The target is a DUF1840 domain-containing protein from Burkholderiales. Its binding site combines strand, helix and loop residues, and the binder is a helical miniprotein of 76 residues.

Target sequence: MLYKFKSKATGDLIMLEPQGRQILQIMGKEPSAKGIVLASEMPQAIKALQEAVVREEAELEAAQQATQDQAAQETAHKSSAHHISLRQRVVPFIDMLQRAHAENVDVVWGV

Starting binder sequence: SREMAYYLIEKVALKFNTVNLKYHKSPEAPAWAKEVISLVEKQLRFAALGTEEGYQKVYDLYLKLNRIIDDFAAAQ

This is the structural model for those sequences.
């Protein structure tokens, strides 16, 4: 249940299926088992990913403010949500796209 | 739990992606980086299916990667 993204420009990049599906949807790609990001599509894909990160962080900040008066008193319980942000997922993928675009090569998955 | 297993697998994947993007195709890749890449490629595809044993294997992999990266990256 892993997506593996490949490019001649970089090493492979792996994601779990839910995270890979999210990344593909943000780029306007079908979350299919196989696919391609063409080098010509990468500037738009990078911008879409960056905008999604900004949007998610704004939504999380607004949600945290809505509950922060309640949660600020409740720090003692260690039910810390194990959580990896969209930014953390997206940063290495954008790096891959930037390198692939610079070398004018595609990124593929599903092999 | 299943959420914990996915969290740990994603942590492993992020460590792998960082190392692999930096050092794959690099002739100067240090031996520890090659070990991290090989270890994840061999073991993560057997990632947990939501069983207690599978969860433990992913946790052990995560700890091993942290130890390798901490021991060798810090030592330069």
């Amino acid at each position: 249940m892993l997506y593996k993204f490949k490019s001649k420009a970089t090493g492979d990049l792996i994601m779990l299926e839910p995270q890979g599906r999210q990344i593909l949807q943000i780029m306007g790609k079908e979350p299919s088992a196989k696919g391609i990001v063409l080098a010509s599509e990468m500037p738009q894909a990078i911008k879409a990913l960056q905008e999604a990160v900004v949007r998610e962080e704004a939504e999380l900040e607004a949600a945290q403010q809505a509950t922060q008066d309640q949660a600020a008193q409740e720090t003692a319980h260690k039910s810390s949500a194990h959580h990896i942000s969209l930014r953390q997922r997206v940063v290495p993928f954008i790096d891959m796209l930037q390198r692939a675009h610079a070398e004018n090569v595609d990124v593929v998955w599903g092999v | 739990s299943r959420e914990m297993a996915y969290y740990l697998i994603e942590k492993v994947a992020l460590k792998f992606n960082t190392v692999n993007l930096k050092y794959h195709k690099s002739p100067e890749a240090p031996a520890w980086a090659k070990e991290v890449i090989s270890l994840v490629e061999k073991q993560l595809r057997f990632a947990a299916l939501g069983t207690e044993e599978g969860y433990q294997k992913v946790y052990d992999l995560y700890l091993k990667l942290n130890r390798i990266i901490d021991d060798f990256a810090a030592a330069q």

The target's strands present the nonpolar Leu2, Leu13, Ile14 and Leu16, its helices contribute Gln19, Arg89, Pro92 and Arg99, and its loops supply Asp12, His82 and Ile84. The starting binder, which is the first lead, meets this surface mainly through its first helix. All structures here are modeled, and every effect on binding is a prediction drawn from them, not a measurement.

With p.Tyr7Phe and p.Leu44Phe in place in the binder, predicted binding is about the same as for the starting design. Phe7, in the first helix, lacks the tyrosine hydroxyl but still rests against target His82 and Ile84. In the second helix, the larger Phe44 keeps the contact with target Leu2 and also reaches Ile14, with no evident net benefit. Neither mutation is kept.

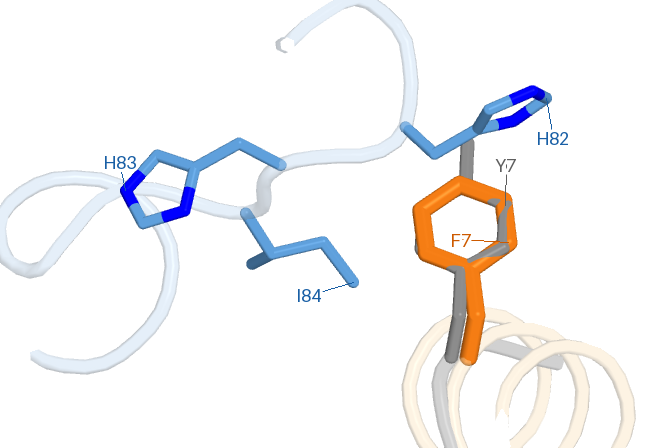
Binder mutation p.Tyr7Phe, with the old side chain in gray, the new one in orange, and target His82, His83 and Ile84 in blue. These views use one predicted model apiece and draw its polar contacts as dashes; the text counts only contacts that most of the models share.

The p.Lys11Leu variant is predicted to bind about as well as the current lead. Either side chain at this first-helix position lies against target Ile84. The methylene groups of lysine may already provide all the nonpolar surface this contact can use, and Lys11 stays.

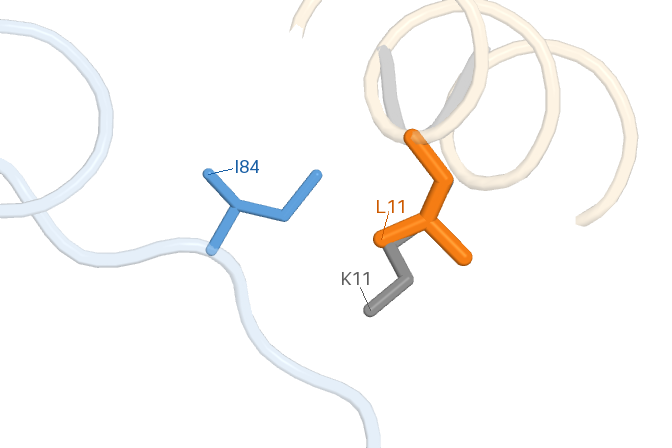
Binder mutation p.Lys11Leu beside target Ile84.

Applied to the current lead, p.Tyr7Phe and p.Ala48Glu together are computed to be neutral for binding. The ring at position 7 retains target His82 and Ile84, while position 48, in the second helix, has no stable target contact as either alanine or glutamate. The added charge appears to find no partner, and the pair is set aside.

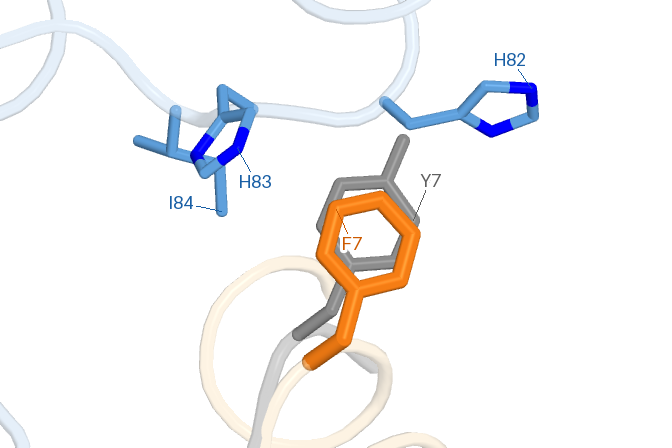
Binder mutation p.Tyr7Phe with target His82, His83 and Ile84.

With p.Tyr7Phe alone, the binder is expected to grip the target much as before. Packing against target His82 and Ile84 survives removal of the hydroxyl, which suggests that the ring makes the useful contact in this pose. The lead is unchanged.

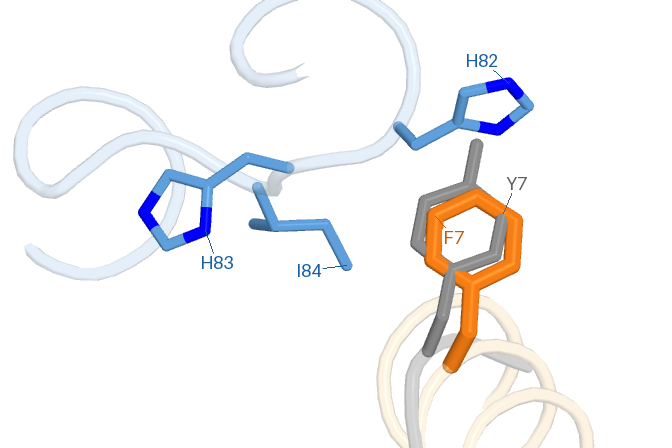
Target His82, His83 and Ile84 around binder mutation p.Tyr7Phe.

With p.Met4Thr, the modeled complex seems just as tightly bound. Methionine at this first-helix position only grazes target His82, as does the shorter threonine, so little is apparently at stake. Binder Leu14 picks up a contact with target Gln88, but the mutation is not carried forward.

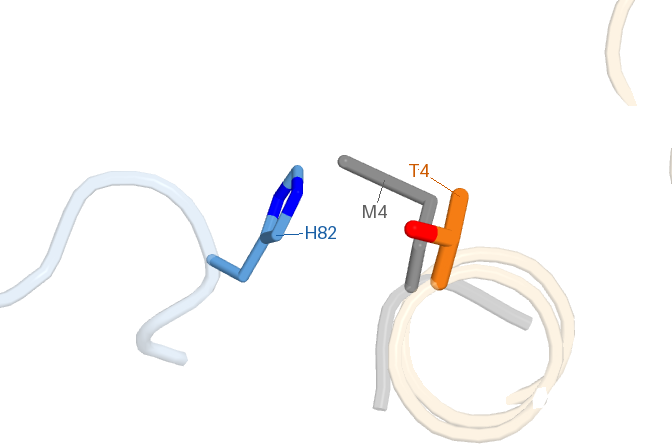
Binder mutation p.Met4Thr near target His82.

The next design carries p.Lys11Gln, and the predicted verdict is neutral. Glutamine leans on target Ile84 as lysine does, and binder Leu14 again meets target Gln88. Since lysine, leucine and glutamine fare alike, the positive charge at position 11 seems dispensable. The lead stays as it is.

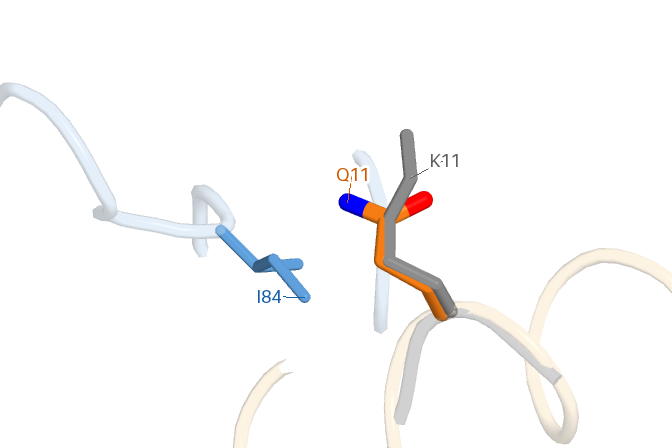
Binder mutation p.Lys11Gln beside target Ile84.

With p.Tyr7Phe and p.Lys11Gln both in place, computed binding roughly matches that of the current lead. Phe7 still touches target His82 and Ile84, and Gln11 still touches Ile84. Two individually neutral mutations show no sign of cooperating, and neither is adopted.

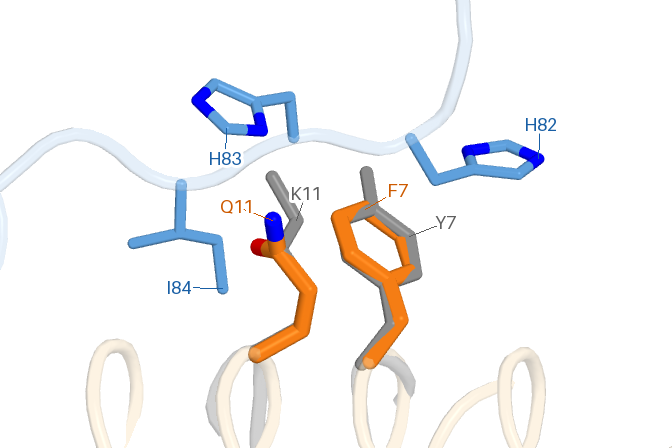
Binder mutations p.Tyr7Phe and p.Lys11Gln with target His82, His83 and Ile84.

For the p.Ala75Ser variant, predicted affinity is essentially unchanged. Position 75 lies near the end of the binder's third helix, where neither residue engages the target. The contact between binder Leu14 and target Gln88 appears once more without evident benefit, and the starting design remains the lead.

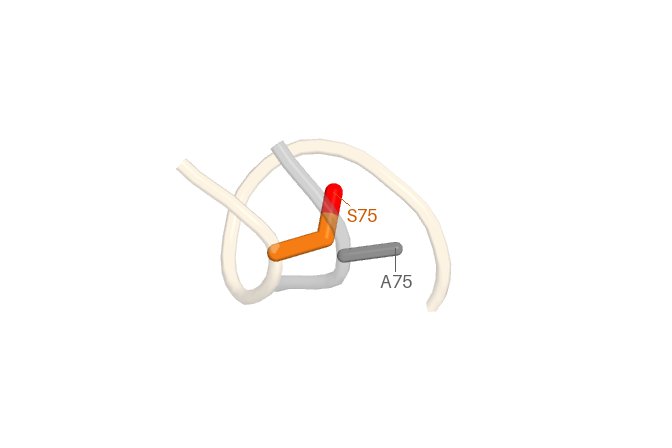
Binder mutation p.Ala75Ser, with no target residue close enough to be drawn.

Applied to the current lead, p.Leu65Ile is predicted to favor binding strongly, and this design becomes the new lead. Neither isomer at this third-helix position makes a lasting target contact, so the effect appears indirect. Isoleucine branches closer to the backbone and may alter how the helices settle together.

Several contacts shift elsewhere. Binder Tyr7 gains a hydrogen bond to the backbone of target Ala81, binder Asn17 now packs against target Ile14, and binder Leu14 meets target Gln88, as it does in some neutral designs. Binder Asn20 and Leu21 give up their packing against target Gly11 and Thr10, respectively. Binder Glu41 is no longer close to the like charge of target Asp12, and in this design it forms a salt bridge with target Lys4. The share of each shift in the gain is unknown.

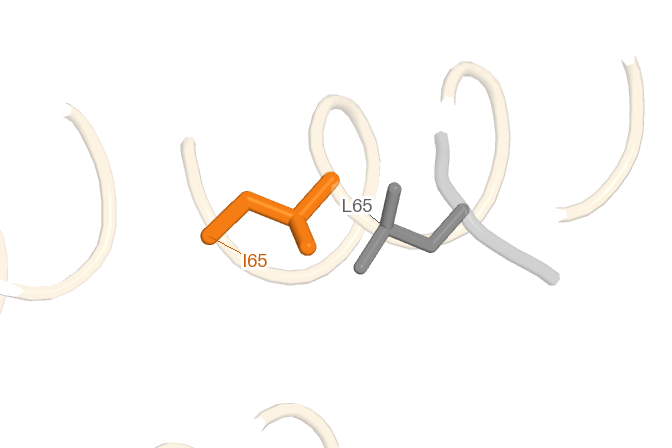
Binder mutation p.Leu65Ile, with no target residue near enough to be shown.

With p.Tyr7Phe and p.Glu41Ser, the binder is expected to grip the target far less well than the current lead, and both are discarded. Phe7 keeps target His82 and Ile84 but loses the packing and hydrogen bond with Ala81. Ser41, in the second helix, is short and uncharged, and the salt bridge to target Lys4 disappears. Among other rearrangements, binder Ile37 leaves target Ile14. The earlier tolerance of Phe7 points toward the salt bridge as the main cost, but the previous lead had no Ala81 hydrogen bond to lose, so the two effects cannot be separated.

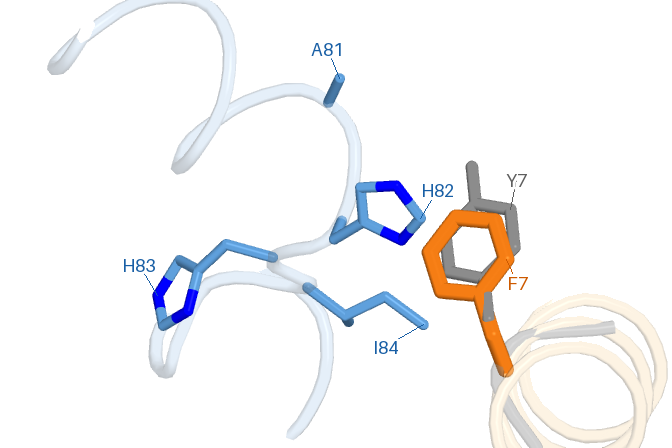
Binder mutation p.Tyr7Phe with target Ala81, His82, His83 and Ile84.

With p.Glu10Leu and p.Phe16Asp, the modeled complex seems far more loosely bound. In the current lead, binder Glu10 forms a salt bridge with target Arg89 and lies against Leu16, Gln19 and Ile84, while binder Phe16 covers target Ile14. These first-helix mutations remove a charge that has a partner and introduce one where a nonpolar contact had been. Either could be costly, but the variant cannot be placed reliably on the target, so its contacts are unknown. It is not kept.

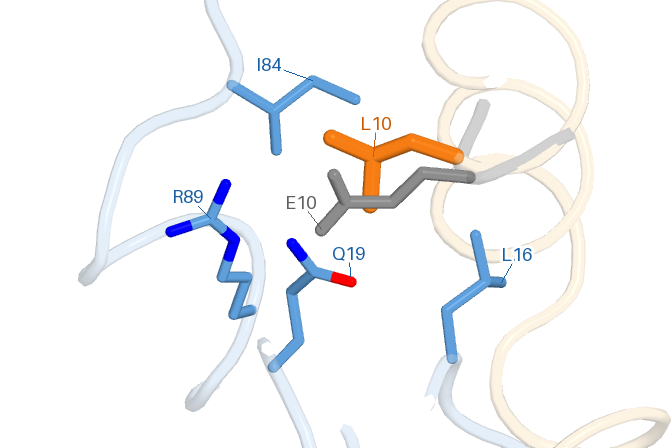
Binder mutation p.Glu10Leu, laid onto the earlier design's pose, with target Leu16, Gln19, Ile84 and Arg89.

For p.Asn17Leu, the predicted verdict is a large loss. Asn17, in the binder's first helix, fits against target Leu13, Ile14 and Pro92 and hydrogen bonds to the Ile14 backbone. Leucine, similar in size, preserves the packing but loses that bond. Nearby, binder Leu21 trades target Leu13 and Met96 for Thr10. The likely lesson is that a strand backbone needs a polar partner even amid nonpolar side chains. Asn17 stays.

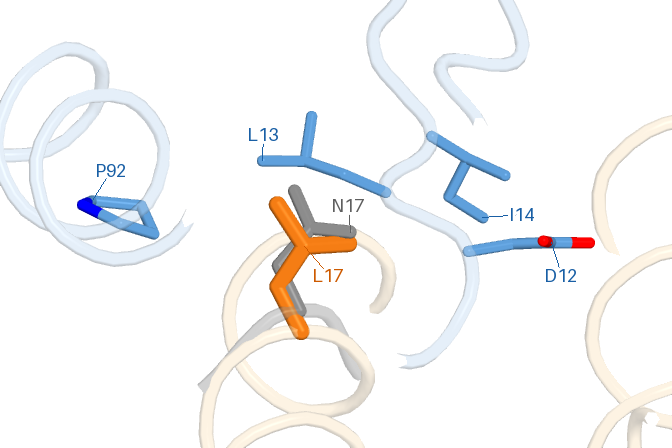
Binder mutation p.Asn17Leu with target Asp12, Leu13, Ile14 and Pro92.

With p.Asn17Tyr and p.Pro27Glu in place, computed binding is far weaker than for the current lead. The bulky Tyr17 touches target Leu13 and Pro92 but loses both the packing and the hydrogen bond with Ile14. Binder Tyr7 also loses its bond to target Ala81, and binder Leu21 again leaves target Leu13. In a binder loop, Glu27 keeps proline's contact with target Lys8 and adds a salt bridge to it. The result fits a need for Asn17, although removing the loop proline may carry its own cost. Both mutations are dropped.

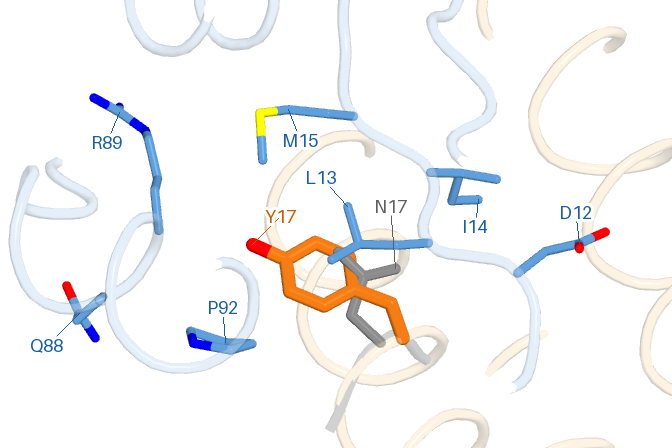
Binder mutation p.Asn17Tyr among target residues including Leu13, Ile14 and Pro92.

The variant carrying p.Leu14Tyr and p.Leu21Thr is predicted to bind less well, and the lead stands. Both positions lie in the first helix. Tyr14 keeps target Gln88 but exchanges Ile84 for Pro92. Thr21 retains the hydrogen bond from its backbone to target Arg99, yet loses leucine's contacts with Leu13, Asp95 and Met96. Reduced nonpolar packing at either position could account for the decline.

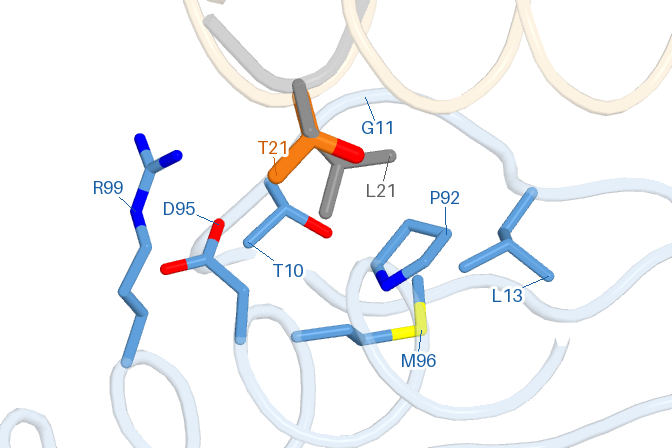
Binder mutation p.Leu21Thr among target residues including Leu13, Asp95, Met96 and Arg99.

Applied to the current lead, p.Thr18Val and p.Trp32Phe are computed to favor binding, and both are carried forward. Thr18, in the first helix, has no stable target contact, whereas valine, with a methyl in place of the hydroxyl, brushes target Pro92. Position 32, in the second helix, stays off the target with either ring. So light a contact hardly explains the gain. Better packing within the binder is possible, and neither mutation can be credited alone.

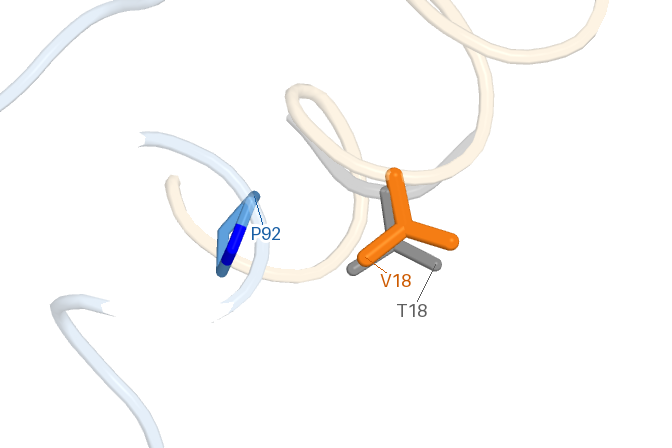
Binder mutation p.Thr18Val near target Pro92.

With p.Tyr7Phe and p.Asp60Glu, the binder is expected to hold the target about as well as the current lead. Phe7 keeps target His82 and Ile84 and adds His83. Position 60, in the third helix, remains acidic and without a steady target partner. Neither mutation is retained.

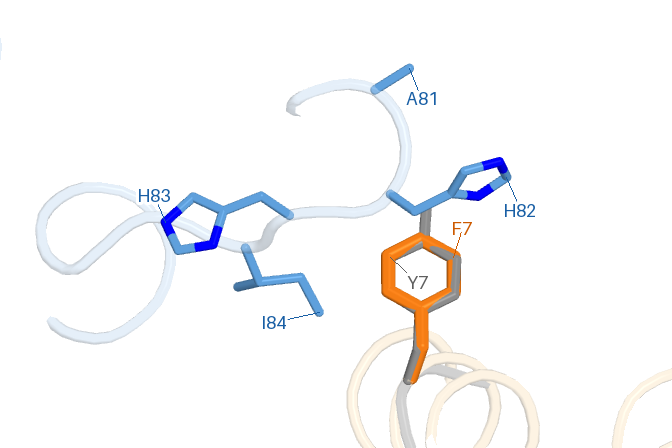
Binder mutation p.Tyr7Phe beside target Ala81, His82, His83 and Ile84.

With p.Tyr7Phe alone on the current lead, the modeled complex seems just as tightly bound, and tyrosine stays. Both rings rest on target His82 and Ile84. Tyr7 shows no hydrogen bond to target Ala81 in this lead, which may be why its hydroxyl is again dispensable.

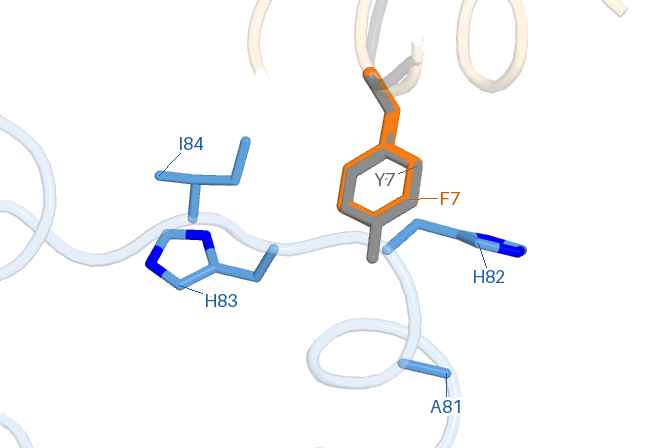
Target Ala81, His82, His83 and Ile84 around binder mutation p.Tyr7Phe.

The best design overall carries p.Thr18Val, p.Trp32Phe and p.Leu65Ile. It is predicted to bind far better than the start, and its interface is modeled with confidence.

Final binder sequence: SREMAYYLIEKVALKFNVVNLKYHKSPEAPAFAKEVISLVEKQLRFAALGTEEGYQKVYDLYLKINRIIDDFAAAQ

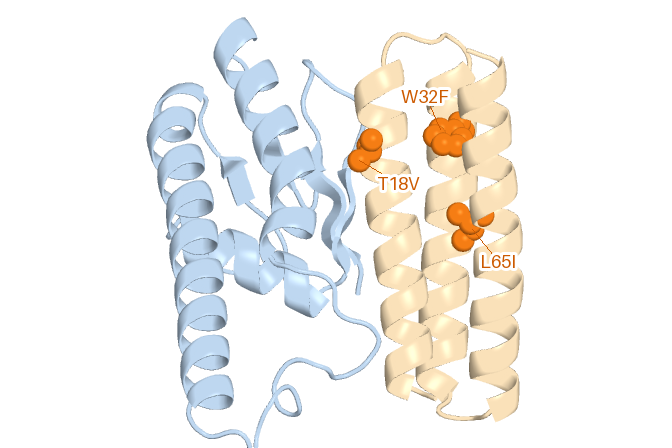
The whole final complex, with the target in pale blue, the binder in pale orange, and the side chains that differ from the start as orange spheres.

Against this target, the predictions favor a first helix that combines nonpolar packing with well-placed polar groups. The clearest preference is for binder Asn17, which hydrogen bonds to the backbone of target Ile14. Around it, binder Ile9, Ala13 and Phe16 cover target Leu16 and Ile14, binder Leu14 meets target Ile84 and Gln88, and binder Leu21 lies against target Leu13, Pro92 and Met96. The second helix extends the nonpolar surface with Ile37, Val40 and Leu44. Acidic side chains appear favored at binder positions 10 and 41, opposite target Arg89 and Lys4, although the evidence for these, as for positions 14, 16 and 21, comes from paired mutations.

Binder position 7 accepts tyrosine or phenylalanine wherever that exchange is tested alone, and position 11 accepts lysine, leucine or glutamine. The predictions argue against leucine or tyrosine at position 17 and, less directly, against removing the paired charges or making the nonpolar contacts polar. They also favor Ile65, and Val18 together with Phe32, which make little or no contact with the target and may help by shaping the fold that presents the interface.